The target was a bacterial NUDIX hydrolase.

Target sequence: MARMSAGILLYRRRGTEVEVLLVHPGGPFWRNKDAGSWQIPKGLIEPGEEPSAAARREVEEELGIRLTGELHRLGQLKQAGGKLVEAFASEQQVDIEAIASNRFDLEWPPRSGKIGSFPEIDEARWFALSSALPSMLASQRPLLDRLADYLRSGDDSRSRLER

Starting minibinder sequence: QVSSRLLRKSLLRIAKRLLKDYFRRQFRRIHDDDDDDDDDDRRTYRRQRERIIDNIDDDANEDDLLDLLKQFQ

Predicted starting complex, target first:
């Protein structure tokens, strides 16, 4: 029933801060919308494809980059409209200037007969984990807490080993 | 008033439905060739279709949706 997507909450450490990489959709409807419009990079899982493989493939295609980091499952997310997303975390330095977006065609304005060409994403940006919430698509916002929990557990384990 | 809230909810449902139907038709026209093995362009359009629908479904900004609906007039 619900369509399945897979995506990656890419993150990096900057001193004591954690930053997450979000993308802003291209196209004329969202060009001037900021709050609540940013998403993790993601795409549809193909039949028979493992969710982690789909996440890597779709994110590499969407950003035009190669991902080298390991994927850690953050769990399933249910978006508005009933769509399911398998979300992963991956630590990776991504040079946002190197991101290359594919383009798509769309009739705009509606019913005008005018076909425009737009980038799939018009911006990728690193957000501080502590302040990403209002920019992010509302149904994806739980991923920020899940990332924070994952990182806290990892930090606790490292502290115990370093004793 | 209750009737104003009901009218507003009804307009928002209609706006979302119209917008999703419009974008589904747009991406269907682009996807007409069913025997082509070149999937890269198809995946780009599928990602965009799904992302547009995600934003429509999650969009809490009622004024933006209603303003967009006016462009179908």
């Amino acid at each position: 029933m619900a369509r399945m997507s897979a995506g990656i909450l890419l993150y990096r450490r900057r001193g004591t801060e954690v930053e997450v990489l979000l993308v802003h959709p291209g196209g004329p409807f969202w060009r001037n919308k900021d709050a609540g419009s940013w998403q993790i990079p993601k795409g549809l899982i193909e039949p028979g494809e493992e969710p982690s493989a789909a996440a890597r493939r779709e994110v590499e295609e969407e950003l035009g980059i190669r991902l080298t980091g390991e994927l850690h499952r953050l769990g399933q997310l249910k978006q508005a409209g009933g769509k399911l997303v398998e979300a992963f975390a991956s630590e990776q330095q991504v040079d946002i200037e190197a991101i290359a977006s594919n383009r798509f065609d769309l009739e705009w304005p509606p019913r005008s007969g005018k076909i425009g060409s737009f980038p799939e994403i018009d911006e990728a940006r690193w957000f501080a984990l502590s302040s990403a919430l209002p920019s992010m698509l509302a149904s994806q916002r739980p991923l920020l807490d899940r990332l924070a929990d994952y990182l806290r557990s990892g930090d606790d384990s490292r502290s115990r080993l370093e004793r | 008033q209750v009737s104003s809230r009901l009218l507003r909810k009804s307009l928002l449902r209609i706006a979302k439905r119209l917008l999703k139907d419009y974008f589904r038709r747009q991406f269907r026209r682009i996807h007409d060739d069913d025997d082509d093995d070149d999937d890269d362009d198809r995946r780009t359009y599928r990602r965009q279709r799904e992302r547009i629908i995600d934003n429509i479904d999650d969009d809490a900004n009622e004024d933006d949706l209603l303003d967009l609906l006016k462009q179908f007039q």

Nothing here rests on a binding measurement; every structure and outcome is a computed prediction.

## Variant 1: position 73

The binder mutation Q73→A left the modelled interface about as good as before. The terminal glutamine had no stable partner, and alanine only grazed target R111. Although the binder shifted, bringing its L19 against target F29 and W108, it lost hydrogen bonds to target E107. The starting design remained the incumbent, the best so far and the parent of the next variant.

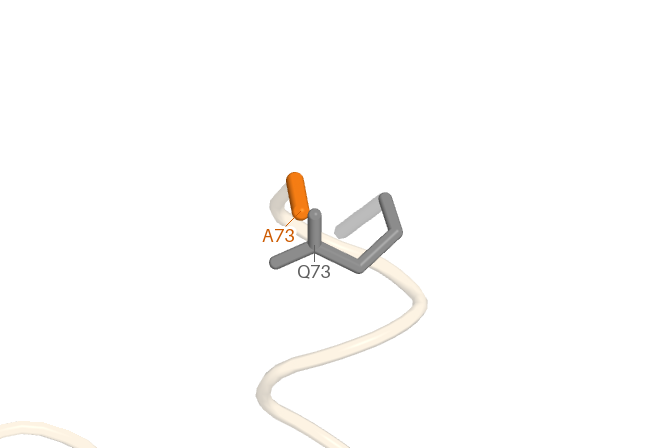
Q73→A, with the old binder overlaid on the new pose, the old side chain gray and the new orange; target residues, blue in other close-ups, are too distant to appear. Each close-up shows one of several predicted models, with close polar atoms joined by dashes; the text counts only contacts that most of the models share.

## Variant 2: positions 48, 58 and 59

Together, Q48→R, D58→E and D59→N made no appreciable difference. Arginine formed a salt bridge with target E120 but gave up glutamine's contact with target F104. Glutamate kept a hydrogen bond to target S139, and asparagine newly reached target P25, W30 and S37. The pose moved without net benefit, and the incumbent stayed.

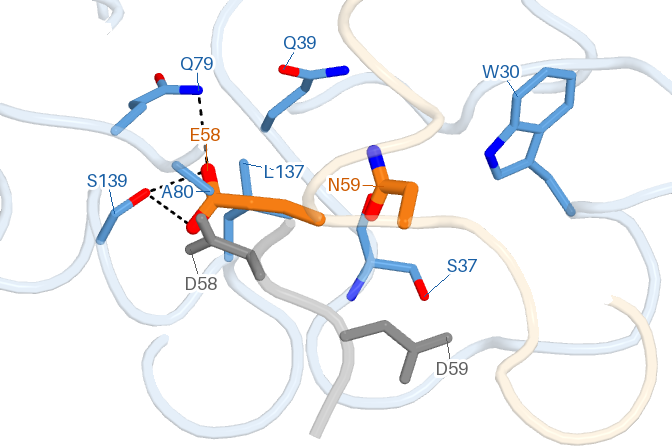
D58→E and D59→N among target W30, S37, Q79, A80, L137 and S139.

## Variant 3: positions 40, 46 and 54

With D40→E, R46→M and D54→P, the modelled interface deteriorated sharply. Binder D54 had formed salt bridges with target K42 and K83 and a hydrogen bond with target Q79. Proline kept none of these, and may also have strained the second helix. Methionine lost the salt bridge to target E46, and binder E40 found no partner, so proline could not be blamed alone.

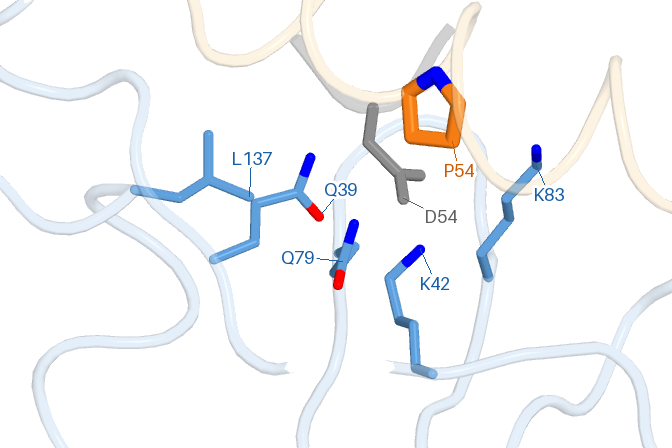
D54→P beside target K42, Q79 and K83.

## Variant 4: positions 50, 53 and 64

The variant carrying E50→D, I53→V and D64→S was level with the incumbent and was not kept. Each side chain became smaller: position 50 lost its salt bridge to target K83, position 53 its faint contact with that lysine, and position 64 most of its contact with target K33. These interactions appeared dispensable, or were offset by new packing elsewhere.

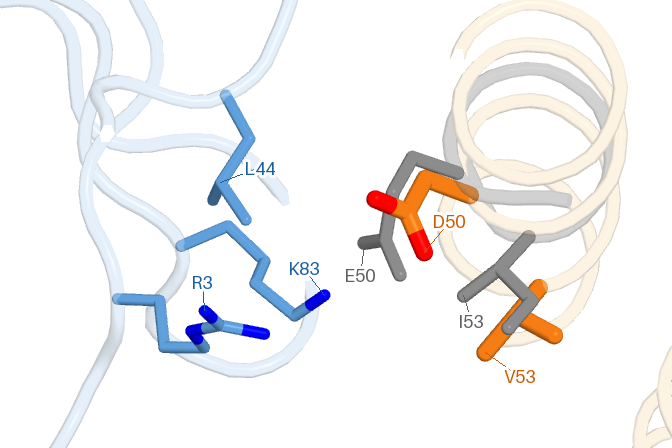
E50→D and I53→V near target R3, L44 and K83.

## Variant 5: position 71

Q71→L caused the modelled interface to deteriorate. Both glutamine and leucine rested against target P110 from the third helix, so the greater hydrophobicity brought no new partner. Hydrogen bonds rearranged around binder T44 and Q48, but the local contacts did not explain the decline.

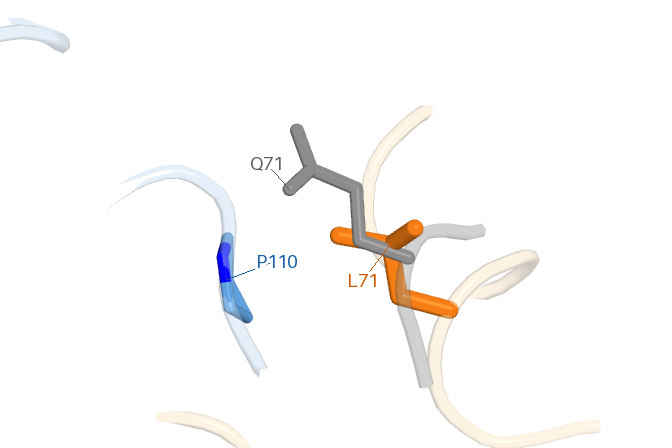
Q71→L beside target P110, with the old binder overlaid on the new pose.

## Variant 6: position 55

After N55→S, the modelled interface held steady, and the incumbent was retained. Asparagine, in the second helix, had lain against target W30 and hydrogen-bonded to target Q39. Serine bonded to W30 instead and also touched target F29, suggesting that one small polar group could stand in for another.

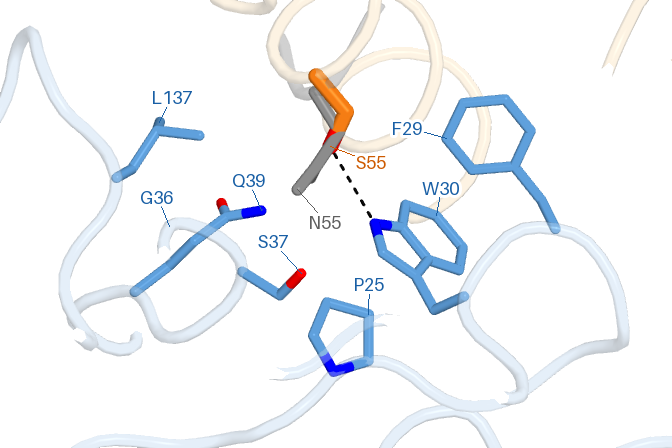
N55→S among target F29, W30 and Q39.

## Variant 7: position 68

L68→P had little net effect and was set aside. Leucine had joined the third helix to target F29 and W108, whereas proline made no lasting contact. In the shifted pose, binder L19 met those same aromatic residues, which may have compensated.

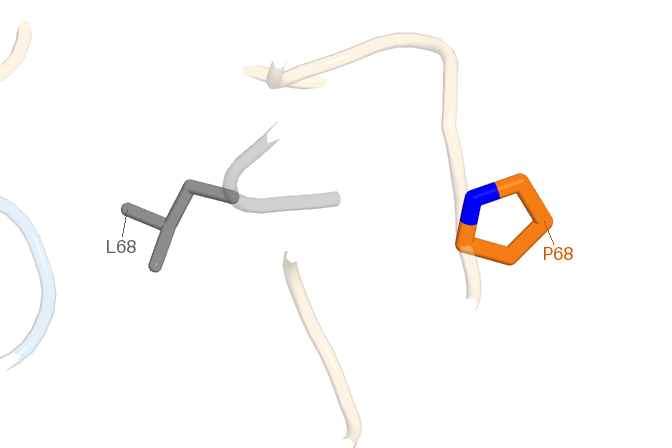
L68→P, with the old binder overlaid on the new pose and no target residue near enough to draw.

## Variant 8: positions 26, 27 and 47

Combining Q26→L, F27→E and R47→F made the modelled interface deteriorate severely, and the binder could no longer be placed reliably. In the incumbent, Q26 had hydrogen-bonded to target E107, F27 had leaned on target F104, and R47 had formed salt bridges with target E58, E61 and E120. Removing the positive charge from that acidic cluster was a plausible cause, though all three mutations discarded chemistry suited to their partners.

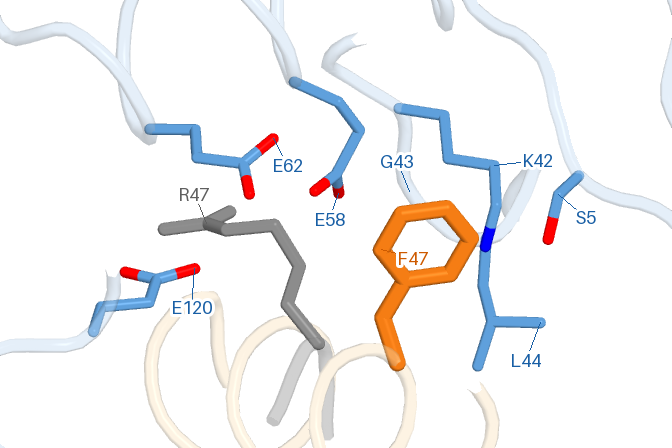
R47→F among target K42, E58, E62 and E120, with the variant overlaid on the earlier design's pose.

## Variant 9: positions 40, 53 and 68

With D40→K, I53→E and L68→F, the modelled interface improved. Lysine removed a negative charge from beside target E61, although it scarcely reached that residue. Glutamate turned a marginal contact with target K83 into a salt bridge. Phenylalanine kept leucine's contact with target F29 and exchanged target W108 for W30. Better charge matching and aromatic packing were both credible explanations, but their shares could not be separated. This variant became the incumbent, carrying all three mutations forward.

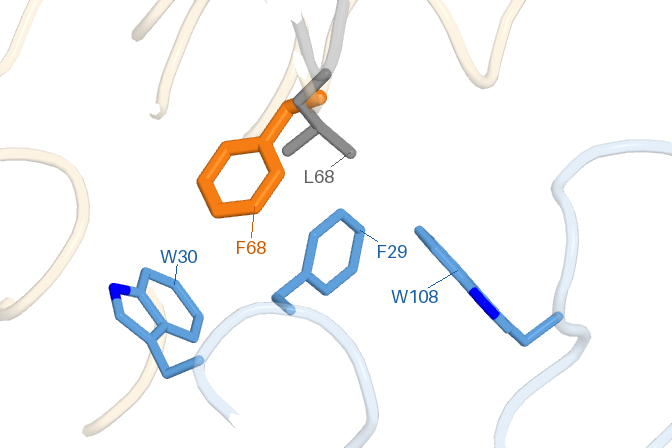
L68→F with target F29, W30 and W108.

## Variant 10: position 44

T44→L brought no clear change relative to the new incumbent and was not adopted. Threonine had touched target N102, and the larger leucine extended to target F104 and E120 as well. Meanwhile binder R51 and N55 lost hydrogen bonds to target Q39, perhaps cancelling the value of the added packing.

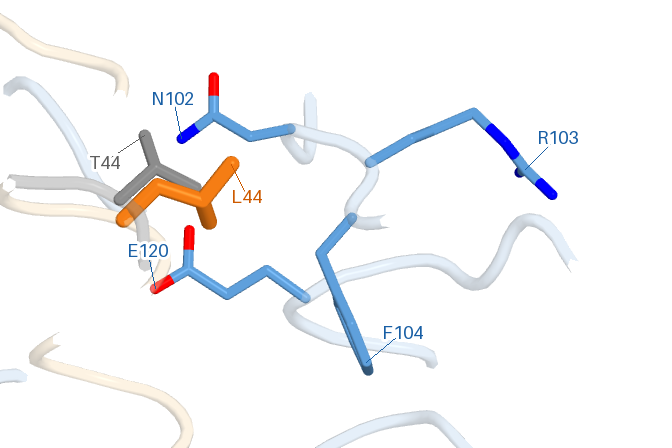
T44→L beside target N102, R103, F104 and E120.

## Variant 11: positions 45, 58 and 68

Under Y45→N, D58→Q and F68→I, the modelled interface deteriorated. Asparagine retained little of tyrosine's contact with target F104, and isoleucine reached target F29 but not W30. Glutamine kept hydrogen bonds to the backbone of target A138 and S139 while losing the one to the serine side chain. Removing two aromatic rings probably mattered, but no mutation was tested alone.

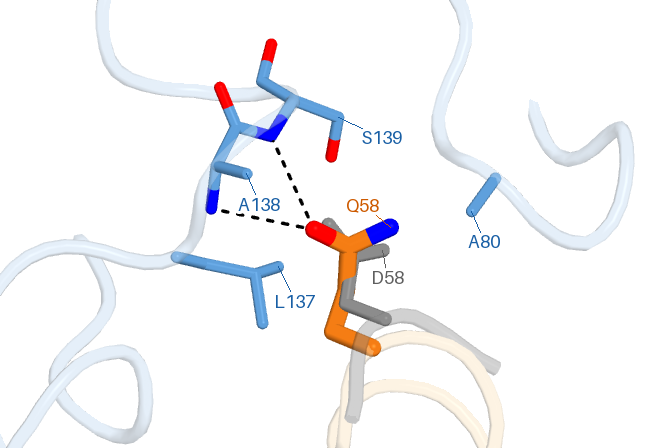
D58→Q near target A80, L137, A138 and S139.

## Variant 12: position 54

The single mutation D54→Y produced a deterioration in the modelled interface. Tyrosine settled against target G81 and K83, giving up aspartate's salt bridges to target K42 and K83 and its hydrogen bond to target Q79. Together with the earlier proline variant, this suggested that the site between the two lysines favored a compact carboxylate.

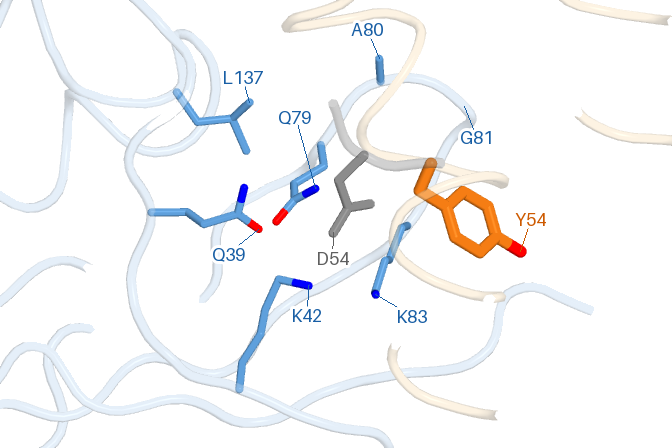
D54→Y among target K42, Q79, G81 and K83.

## Variant 13: positions 55, 58 and 72

When N55→D, D58→E and F72→M were combined, the modelled interface deteriorated. Aspartate gained a salt bridge to target K33 but lost hydrogen bonds to target S37 and Q39. Glutamate preserved the bonds to target A138 and S139, while methionine lost phenylalanine's packing against target P110. Since D58→E had also appeared in a neutral variant, suspicion fell tentatively on the other two mutations.

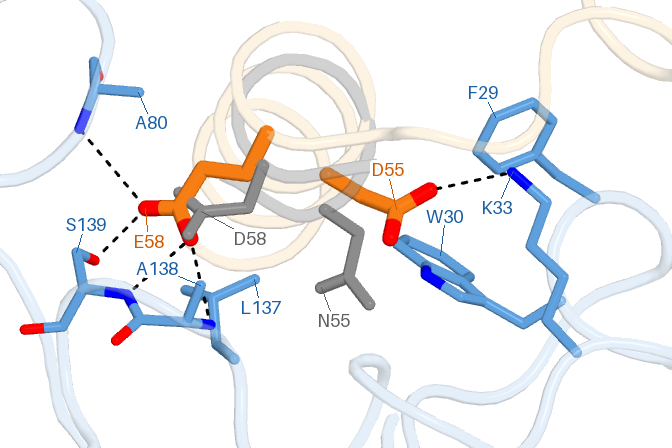
D58→E and N55→D with target W30, K33, A80, A138 and S139.

## Variant 14: position 62

The binder mutation E62→I improved the modelled interface. Neither side chain at this third-helix position made a persistent contact with the target, so direct contacts did not explain the gain. Elsewhere, binder Y22, R29 and T44 gained packing against target L106, I115 and F104, respectively, while some other contacts lapsed. An indirect effect on the binder's own fold was possible. The variant became the incumbent.

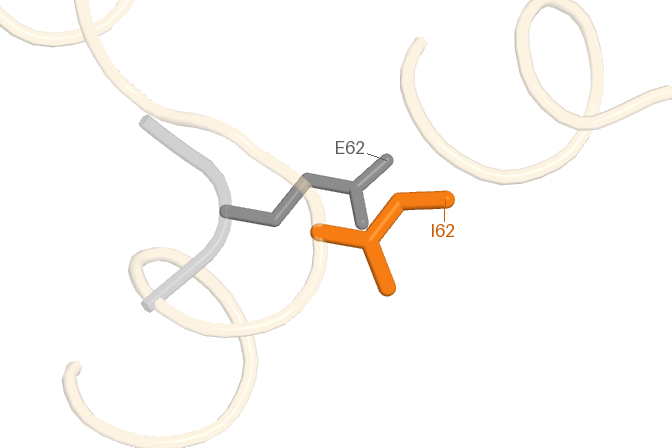
Binder E62→I, with the old binder overlaid on the new pose and no target residue within drawing range.

## Variant 15: position 55

Following N55→M, the modelled interface deteriorated. Asparagine had touched only target W30 in this incumbent, and methionine added target P25 and S37. However, binder Y22 lost its hold on target L106, E107 and P110. Given that serine had been tolerated, the longer side chain may have altered how the binder sat.

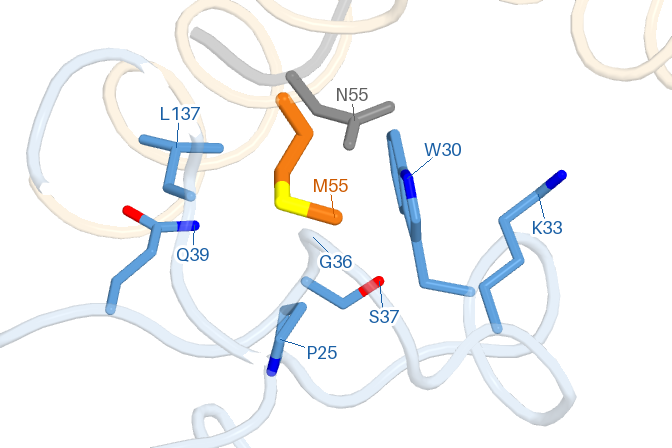
N55→M among target P25, W30, S37 and Q39.

## Variant 16: positions 47, 53 and 57

R47→N, E53→Y and D57→N led to a steep deterioration of the modelled interface. Asparagine at position 47 offered hydrogen bonds to target L44 and E58 in place of arginine's salt bridges to the acidic cluster. Tyrosine abandoned the salt bridge to target K83, and position 57 kept target A80 but lost G81. Both variants lacking binder R47 had thus fared very poorly, implicating its charge and reach, although neither isolated it.

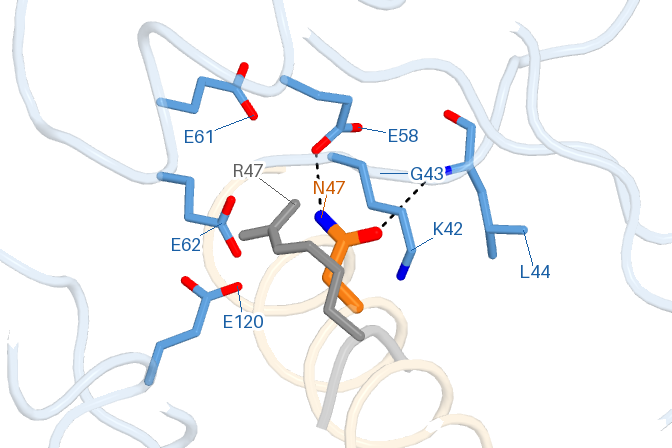
R47→N facing target L44, E58, E61, E62 and E120.

## Variant 17: position 60

With A60→Y, the modelled interface deteriorated. The position lay in a binder loop, where neither alanine nor tyrosine engaged the target consistently. Binder Y22 lost packing against target L106 and P110, but the contacts left unclear how the bulkier loop residue led to the decline.

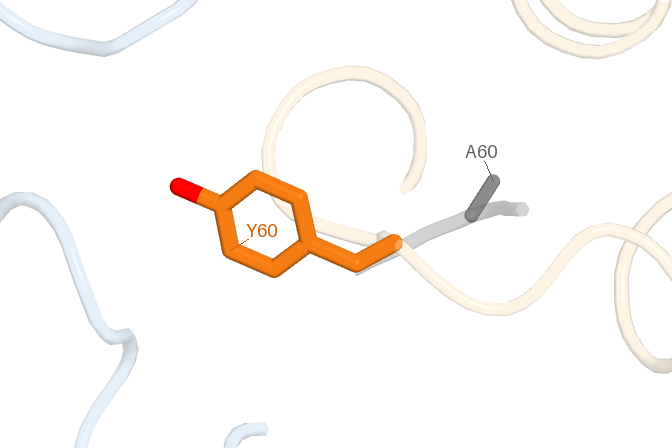
A60→Y, with no target residue close enough to show.

## Variant 18: position 29

R29→E left the modelled interface neither better nor worse, and the incumbent stood. Arginine, in the first helix, had rested on target I115, while glutamate had no regular partner. The neighboring binder I30 took up contacts with target I115 and E107, possibly cushioning the charge reversal.

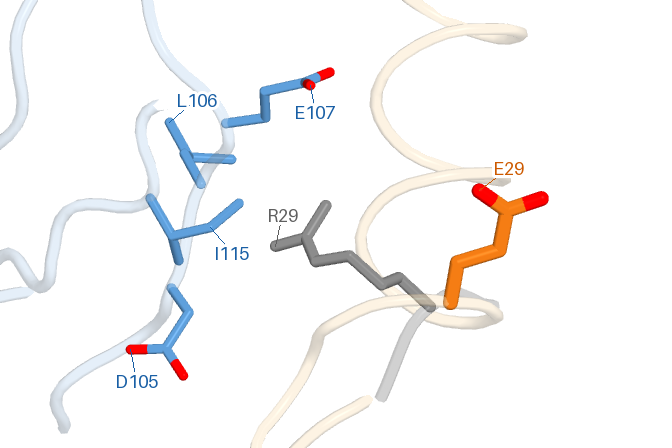
R29→E near target D105, L106, E107 and I115.

## The final design and the target's preferences

The best design was variant 14, carrying D40→K, I53→E, E62→I and L68→F. Its modelled interface was greatly improved over that of the starting design and was predicted with confidence.

Final sequence: QVSSRLLRKSLLRIAKRLLKDYFRRQFRRIHDDDDDDDDKDRRTYRRQRERIEDNIDDDANIDDLLDFLKQFQ

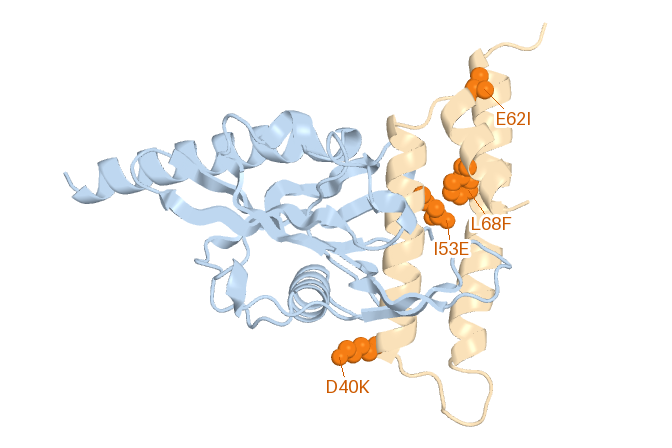
The whole final complex, with the target pale blue, the binder pale orange and the side chains that differ from the start as orange spheres.

The predictions favored a second helix whose charges complemented the target's. Binder R47 met target E58, E61 and E120, while binder D54 paired with target K42 and K83. An acid at binder position 53 and a lysine replacing the acid at 40 fitted this pattern, though they were tested only jointly with F68. Binder R51, never varied, paired with target E62, and binder D58 accepted hydrogen bonds from target A138 and S139.

Around this polar core, the predictions favored aromatic or hydrophobic packing: binder Y45 against target F104, binder F68 against target F29, and binder Y22 and F72 against target P110. Their individual contributions remained unresolved. Single mutations in the binder supported a small, neutral polar residue at 55, glutamine over leucine at 71 and, away from the contact surface, isoleucine over glutamate at 62 and alanine over tyrosine at 60. The changes to avoid, by these predictions, were removing the charge of binder R47 or D54 and adding bulk at 54 or 55, where extra packing came with a poorer interface.